# Nanobody design review: Marinomonas cytochrome b562

The target is cytochrome b562 from an unclassified Marinomonas: MKRFFATCVCLISTTAFAQGSCEETNLYQYMEDLKTELKSFSFEVKKGDLAQAGTRIDLMKSLLSQSRDEEPFLFREKGLEGEELTLRQSQYQKGIDRLIGQFEKIESAIEKNDAAQVKALLSDVGKSRKKGHRAFNGDC

The starting nanobody, numbered sequentially along its chain: DVQLVESGGGLVQPGGSLRLSCAASESILSRDLMAWYRQGPGEQRELVAVIIGPDPTFYADSVKGRFTISRDNAKNMVYLLMSNLRPEDTAVYYCNRRSNQPWGQGTQVTVSS

Backbone model:
């Protein structure tokens, strides 16, 4: 009874027919904040300031963890429901978990002062973000 | 940009408590990330706690279980409740919306017998 009620809220809610824009979502804001941090991180790595870059890792992981619990706007825009929504949400969450794991590897490489590995792992983060934006972000 | 002003620091004995406040000059967005940082003497600034929306999302291992971040959007305030304070918690504490904004003056916390 109570769970069925909550499920209704999370899907349809209420069947509101038009819901804000992509830019009004929590996920959009978290990804913009992540992008800002990552730009600064990349600049600091390029300058060789791994210590300053390293101070950003936990903040970026927090943004990713919060993003993991959001539903991409694209899923609502496409009207995904039921098993298809569940599958696409799981694929999204696995993509987020991959990014978190990549930042954990970067954090370890910073602790070892291994600038070459930090740069290589940062390139992998870039590839993962591009793939995730294509798969889940649409035109947002 | 929103101006953030830290307050509530002071001298406290080990085991004591303090509540730090971060006052915003404008309305805080309900989804904004807010964070507390600290910098001890001769140390690099470290992230202490993060809140995103209503949810605390990070505590440094050294403070976990002793510090609590919270916010009151109606008052445009973010708080750090610090309990069971230790000498190693001595630092200037700063709040910030993102780590690359200008830093305020901070508020000094000194834990000493």
């Amino acid at each position: 009874m109570k769970r069925f009620f909550a499920t209704c809220v999370c899907l349809i809610s209420t069947t509101a027919f038009a819901q804000g824009s992509c830019e009004e979502t929590n996920l959009y804001q978290y990804m913009e904040d992540l992008k800002t941090e990552l730009k600064s991180f990349s600049f600091e790595v390029k300058k060789g300031d791994l210590a300053q870059a390293g101070t950003r890792i936990d903040l970026m992981k927090s943004l990713l963890s919060q993003s993991r619990d959001e539903e991409p706007f694209l899923f609502r825009e496409k009207g995904l429901e039921g098993e298809e929504l569940t599958l696409r949400q799981s694929q999204y969450q696995k993509g987020i978990d991959r990014l978190i794991g990549q930042f954990e590897k970067i954090e370890s490489a910073i602790e070892k002062n291994d600038a070459a590995q930090v740069k290589a792992l940062l390139s992998d983060v870039g590839k993962s973000r591009k793939k995730g934006h294509r798969a889940f972000n649409g035109d947002c | 940009d929103v101006q953030l002003v830290e307050s509530g620091g002071g001298l406290v004995q080990p085991g004591g408590s303090l509540r730090l406040s971060c006052a915003a000059s404008e309305s805080i967005l309900s989804r904004d990330l807010m964070a507390w940082y600290r910098q001890g003497p001769g140390e690099q600034r470290e992230l202490v706690a993060v809140i995103i929306g209503p949810d605390p999302t990070f505590y440094a291992d050294s403070v976990k279980g002793r510090f609590t971040i919270s916010r009151d959007n109606a008052k445009n305030m973010v708080y750090l409740l610090m309990s069971n304070l230790r000498p190693e918690d001595t630092a200037v504490y700063y709040c910030n919306r993102r780590s690359n904004q200008p830093w305020g003056q901070g508020t000094q916390v000194t834990v000493s017998s």

Each structure and effect reported here is a computed prediction, not a measurement.

## Round 1: p.Pro56Ile + p.Arg98Gly

Binder Pro56, in CDR2, has no stable contact, while Arg98, in CDR3, grazes target Asp33, Thr36 and Glu37. The binder bearing both mutations is predicted to far outperform the starting nanobody and becomes the working design.

Ile56 rests against target Tyr30, and Gly98 skims target Glu37 and Leu59. Binder Phe58 moves from target Asp58 to Ser62 and Gln66. Added hydrophobic contact and reduced crowding may both help, but their contributions cannot be separated.

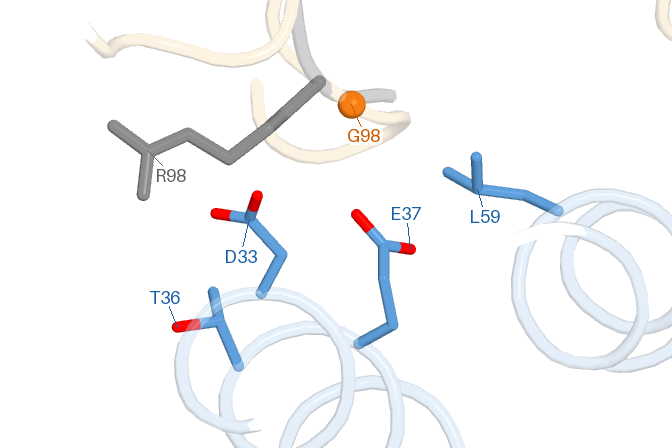
The p.Arg98Gly site, with the old side chain gray, the new residue orange and target Asp33, Thr36, Glu37 and Leu59 blue. Only one of the repeated predictions is pictured each time, with dashes for its possible hydrogen bonds; a bond that most other predictions lack is treated as absent in the text.

## Round 2: p.Ile52Leu + p.Asn100Lys + p.Gln101Gly

Binder Ile52 (CDR2) contacts target Tyr30. In CDR3, Asn100 hydrogen-bonds to target Glu37, Ser40 and Arg56, while Gln101 has no regular partner. Predicted recognition is far poorer than in the working design.

No reliable binding arrangement emerges. Losing the asparagine's hydrogen bonds could contribute, but no single mutation can be blamed.

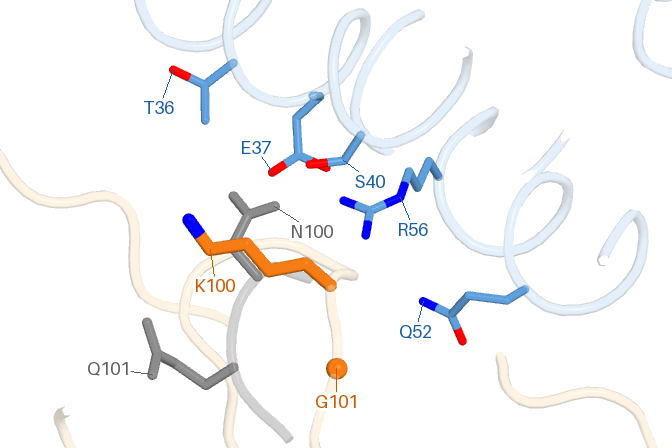
The p.Asn100Lys + p.Gln101Gly sites on the earlier pose, near target Glu37, Ser40 and Arg56.

## Round 3: p.Ile52Leu

Binder Ile52, beside target Tyr30, now changes alone. This binder should bind less avidly than the working design, according to the prediction.

Leu52 still touches target Tyr30, so contacts do not explain the decline. Leucine branches farther from the backbone than isoleucine and may fit less snugly.

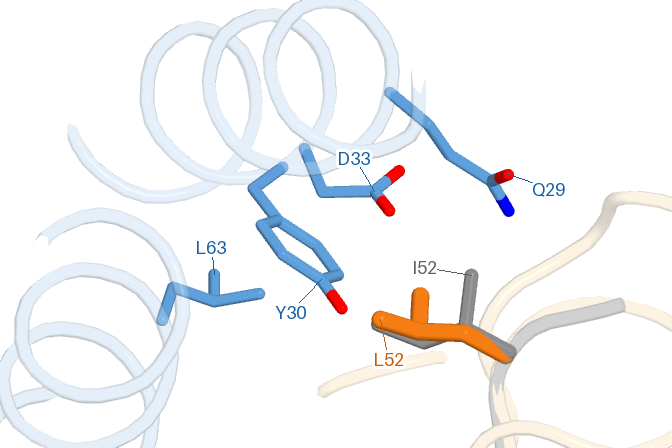
The p.Ile52Leu site with target Gln29, Tyr30, Asp33 and Leu63.

## Round 4: p.Phe58Trp + p.Ser99Asp

Binder Phe58 (CDR2) lies against target Ser62 and Gln66, and Ser99 (CDR3) makes backbone hydrogen bonds with target Glu37 and Arg56. The pair renders the modelled binder far less sticky.

Its placement becomes uncertain. Tryptophan may be too bulky, or aspartate may be repelled by target Glu37.

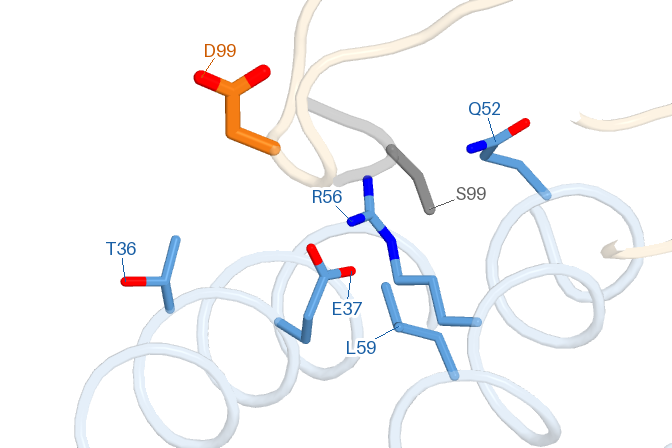
The p.Ser99Asp site on the earlier pose, near target Glu37 and Arg56.

## Round 5: p.Leu33Met + p.Ser99Tyr + p.Asn100Tyr

Binder Leu33 (CDR1) touches target Asp33, Leu59 and Leu63, while Ser99 and Asn100 both hydrogen-bond to target Glu37 and Arg56. Together, the mutations push predicted binding sharply downward.

No dependable complex results. Two large rings may crowd the polar patch, although methionine could also disturb the leucine contacts.

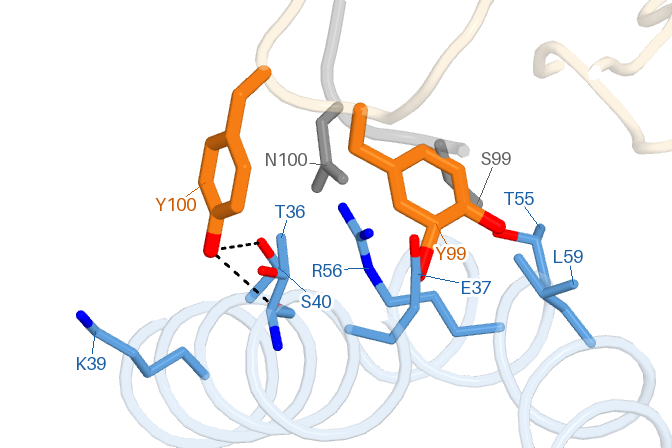
The p.Ser99Tyr + p.Asn100Tyr sites near target Glu37, Ser40 and Arg56.

## Round 6: p.Phe58Tyr

This adds a hydroxyl to the binder ring that meets target Ser62 and Gln66. The variant is predicted to underperform the working design by a wide margin.

It has no well-defined docking position, perhaps because the hydroxyl lacks room or a hydrogen-bonding partner.

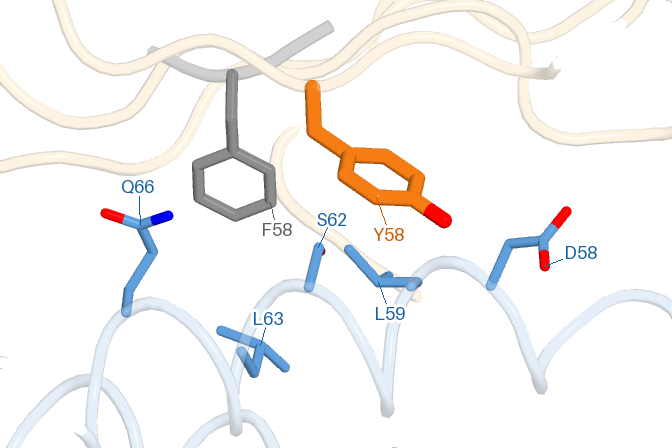
The p.Phe58Tyr site with target Leu59, Ser62, Leu63 and Gln66.

## Round 7: p.Ile56Asp + p.Phe58Val + p.Asn100Gly

Binder Ile56 touches target Tyr30, Phe58 touches target Ser62 and Gln66, and Asn100 bonds to the patch around target Glu37. Computed recognition is much poorer than in the working design.

The binder cannot be placed reliably. Three contacting side chains change at once, so the cause is unresolved.

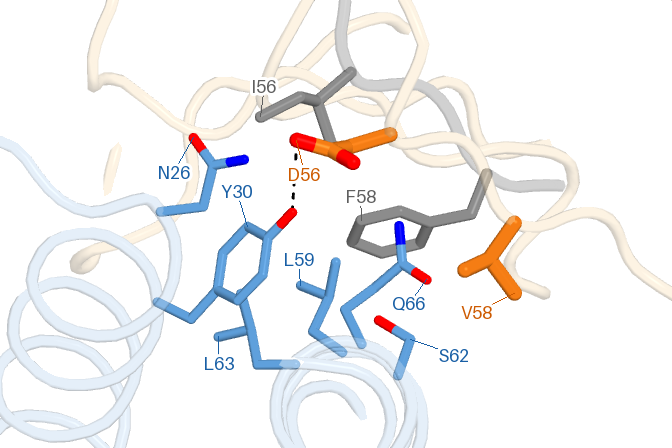
The p.Ile56Asp + p.Phe58Val sites near target Tyr30, Ser62 and Gln66.

## Round 8: p.Phe58His

A smaller, polar ring replaces binder Phe58 beside target Ser62 and Gln66. This binder is expected to bind far less avidly than the working design.

Again no clear pose appears. Together with the tyrosine result, this suggests that a ring alone is insufficient and polar groups are poorly accommodated.

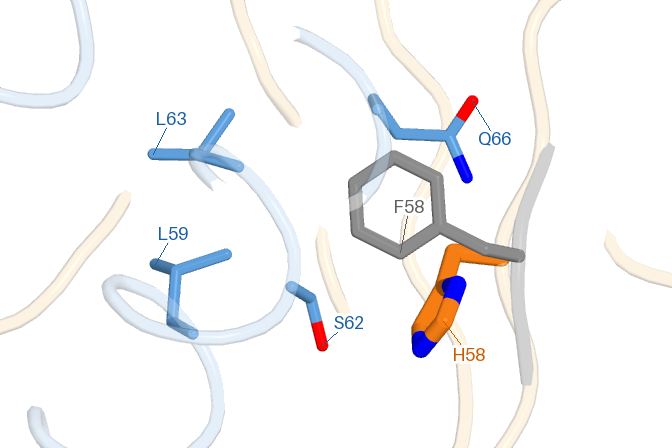
The p.Phe58His site on the earlier pose, near target Leu59, Ser62 and Gln66.

## Round 9: p.Phe58Val + p.Asn100Lys + p.Gln101Gly

Binder Phe58 contacts target Ser62 and Gln66, Asn100 bonds to target Glu37, Ser40 and Arg56, and Gln101 has no lasting contact. The combination renders the modelled binder stickier and becomes the working design.

The pose shifts. Val58 meets target Asp58 and Leu59, Lys100 lies against target Thr36, and Gly101 remains free. Binder Arg31 gains contact with target Asn26 and Gln29, and framework Tyr37 hydrogen-bonds to target Arg56. Binder Ile52 leaves target Tyr30.

All three mutations appear in the unfavorable combinations of rounds 2 or 7, so their value seems to depend on context. The smaller valine may permit a seating in which Asn100's hydrogen bonds are dispensable.

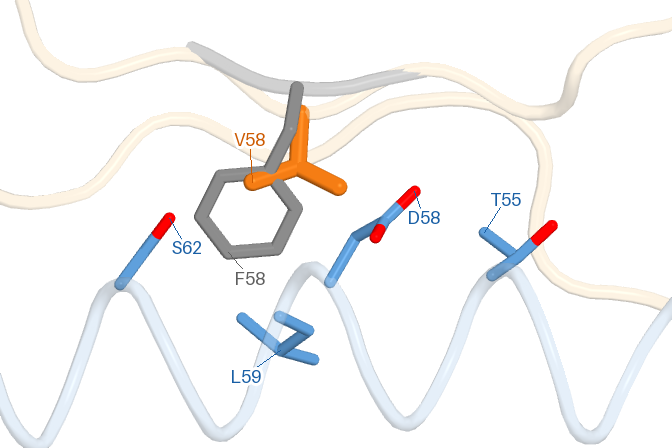
The p.Phe58Val site, with the old binder laid onto the new pose, near target Thr55, Asp58, Leu59 and Ser62.

## Round 10: p.Leu33Tyr + p.Gly98Thr + p.Ser99Arg

Binder Leu33 contacts target Asp33, Leu59 and Leu63, Gly98 brushes target Glu37, and Ser99 hydrogen-bonds to target Glu37, Ser40 and Arg56. These mutations push computed binding steeply downward.

No convincing arrangement remains. Every replacement is larger, so crowding is plausible, and arginine could also repel target Arg56.

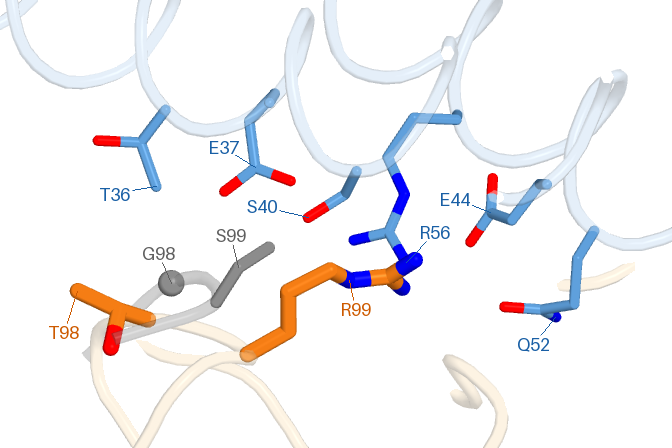
The p.Gly98Thr + p.Ser99Arg sites on the earlier pose, near target Glu37, Ser40 and Arg56.

## Round 11: p.Ser30Asp

Binder Ser30, in CDR1, makes no persistent target contact. The binder bearing aspartate is predicted to outperform the working design and takes its place.

Asp30 makes no persistent contact either. Neighboring Arg31 gains target Tyr30, and binder Tyr37 adds packing against target Arg56. Meanwhile, binder Gln44 loses its hydrogen bond to target Lys47, and Ile52 leaves target Leu59 and Ser62. These mixed changes do not explain the gain, which may arise indirectly through loop shape.

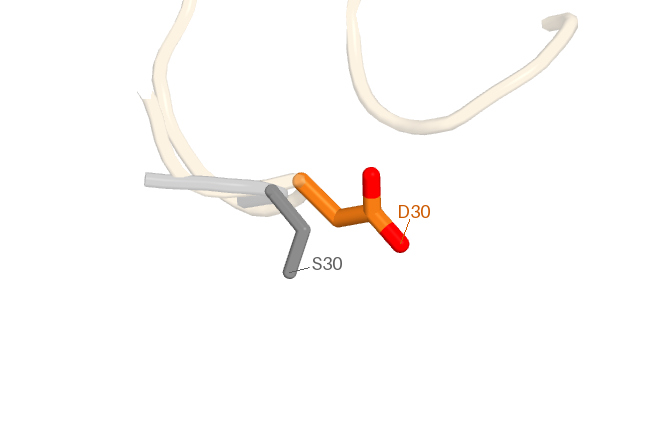
The p.Ser30Asp site, with no target residue close enough to be drawn.

## Round 12: p.Leu33Pro + p.Ser99Tyr + p.Lys100Asp

Binder Leu33 touches target Asp33, Leu59 and Leu63, Ser99 bonds to target Glu37, and Lys100 rests on target Thr36. Predicted recognition falls far below that of the working design.

The complex is poorly defined. Proline could distort CDR1, tyrosine could crowd the interface, and aspartate brings negative charge near target Glu37.

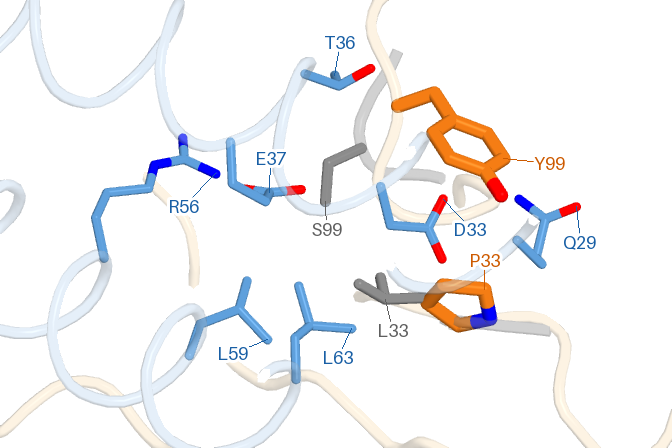
The p.Leu33Pro + p.Ser99Tyr sites on the earlier pose, near target Glu37, Leu59 and Leu63.

## Round 13: p.Arg31Asn + p.Leu33Tyr + p.Tyr59Arg

Binder Arg31 lies along target Asn26, Gln29 and Tyr30, Leu33 meets target Asp33, Leu59 and Leu63, and Tyr59 (CDR2) grazes target Thr55. The variant is expected to bind much less avidly than the working design.

No trustworthy pose is found. Asparagine may lack arginine's reach, and tyrosine may overfill the leucine site, though neither is tested alone.

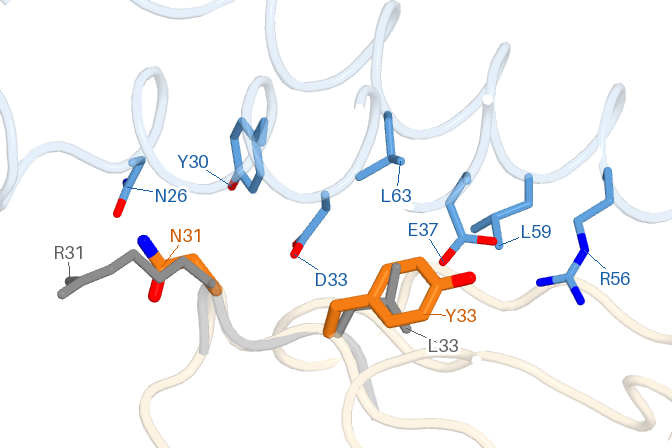
The p.Arg31Asn + p.Leu33Tyr sites on the earlier pose, near target Asn26, Tyr30, Leu59 and Leu63.

## Round 14: p.Gly98Asp

Binder Gly98 lightly touches target Asp33, Thr36 and Glu37. Aspartate renders the binder far less sticky in the prediction.

Its position on the target is unresolved. A carboxylate beside two acidic residues is probably repelled, and losing glycine's flexibility may add to the cost.

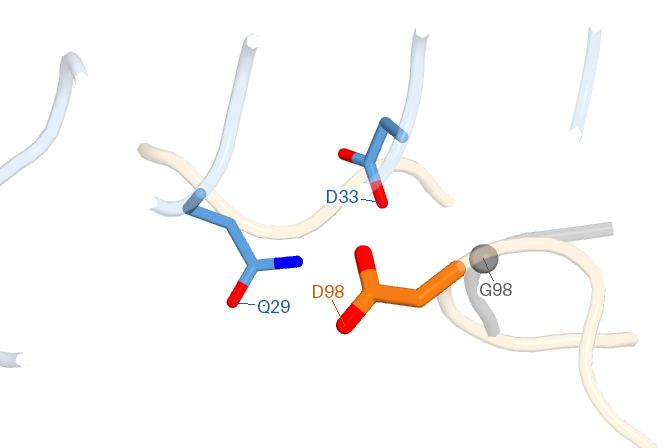
The p.Gly98Asp site on the earlier pose, near target Gln29 and Asp33.

## Round 15: p.Arg31Tyr + p.Leu33Arg + p.Gly98Ala

Binder Arg31 contacts target Asn26, Gln29 and Tyr30, Leu33 contacts target Asp33, Leu59 and Leu63, and Gly98 skims the same acidic patch. The mutations push predicted binding far downward.

No credible complex emerges. Placing a charge against the target's leucines is a plausible cause, but the other mutations may contribute.

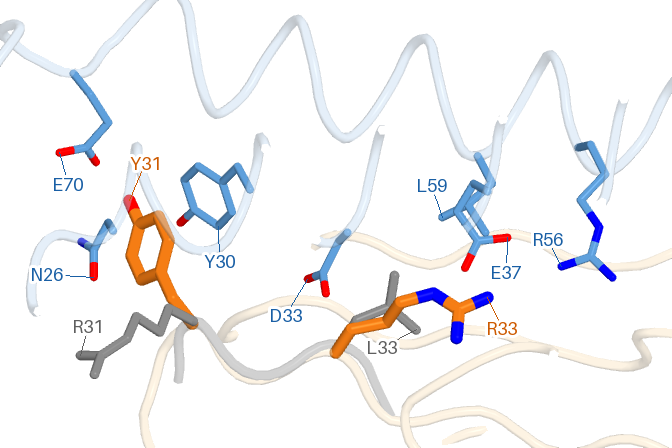
The p.Arg31Tyr + p.Leu33Arg sites on the earlier pose, near target Tyr30, Asp33 and Leu59.

## Round 16: p.Ile52Val

Binder Ile52 now rests on target Leu63, and valine shortens it by one carbon. The variant is predicted to underperform the working design greatly.

It cannot be docked with confidence. Since leucine also fares worse, this position appears to need both isoleucine's length and its branching.

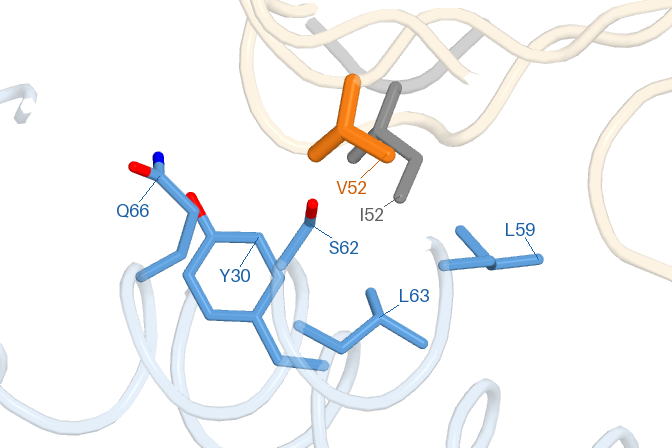
The p.Ile52Val site with target Tyr30, Leu59, Ser62 and Leu63.

## The final design and what the target favors

The best design, from round 11, carries p.Ser30Asp + p.Pro56Ile + p.Phe58Val + p.Arg98Gly + p.Asn100Lys + p.Gln101Gly. It is predicted to bind far better than the start, with a confidently modelled interface.

Its sequence is: DVQLVESGGGLVQPGGSLRLSCAASESILDRDLMAWYRQGPGEQRELVAVIIGPDITVYADSVKGRFTISRDNAKNMVYLLMSNLRPEDTAVYYCNRGSKGPWGQGTQVTVSS

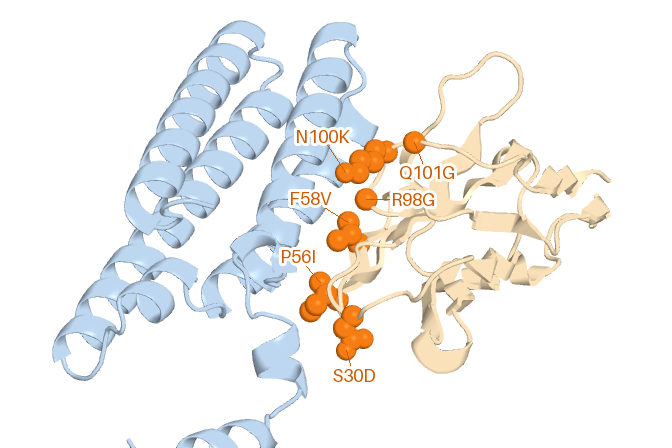
The final complex, with the target pale blue, the binder pale orange and the mutated side chains as orange spheres.

The predictions favor aliphatic side chains over target Leu59 and Leu63, supplied by binder Leu33, Val50, Ile52 and Val58. Beside this core, the long Arg31 covers target Asn26, Gln29 and Tyr30. The framework also participates: Tyr37 hydrogen-bonds to target Arg56, and Glu46 and Leu47 meet target Gln52.

Near target Asp33, Thr36 and Glu37, they favor small residues at binder 98 and 99: glycine, then a serine that bonds to target Glu37. Lys100 and Gly101 are supported only together with Val58, and Ile56 only together with Gly98. Asp30 helps without direct contact.

The predictions argue against leucine or valine at binder 52, polar rings at 58 and aspartate at 98. Replacing Arg31, Leu33 or Ser99 also looks risky, although that evidence comes only from combined mutations.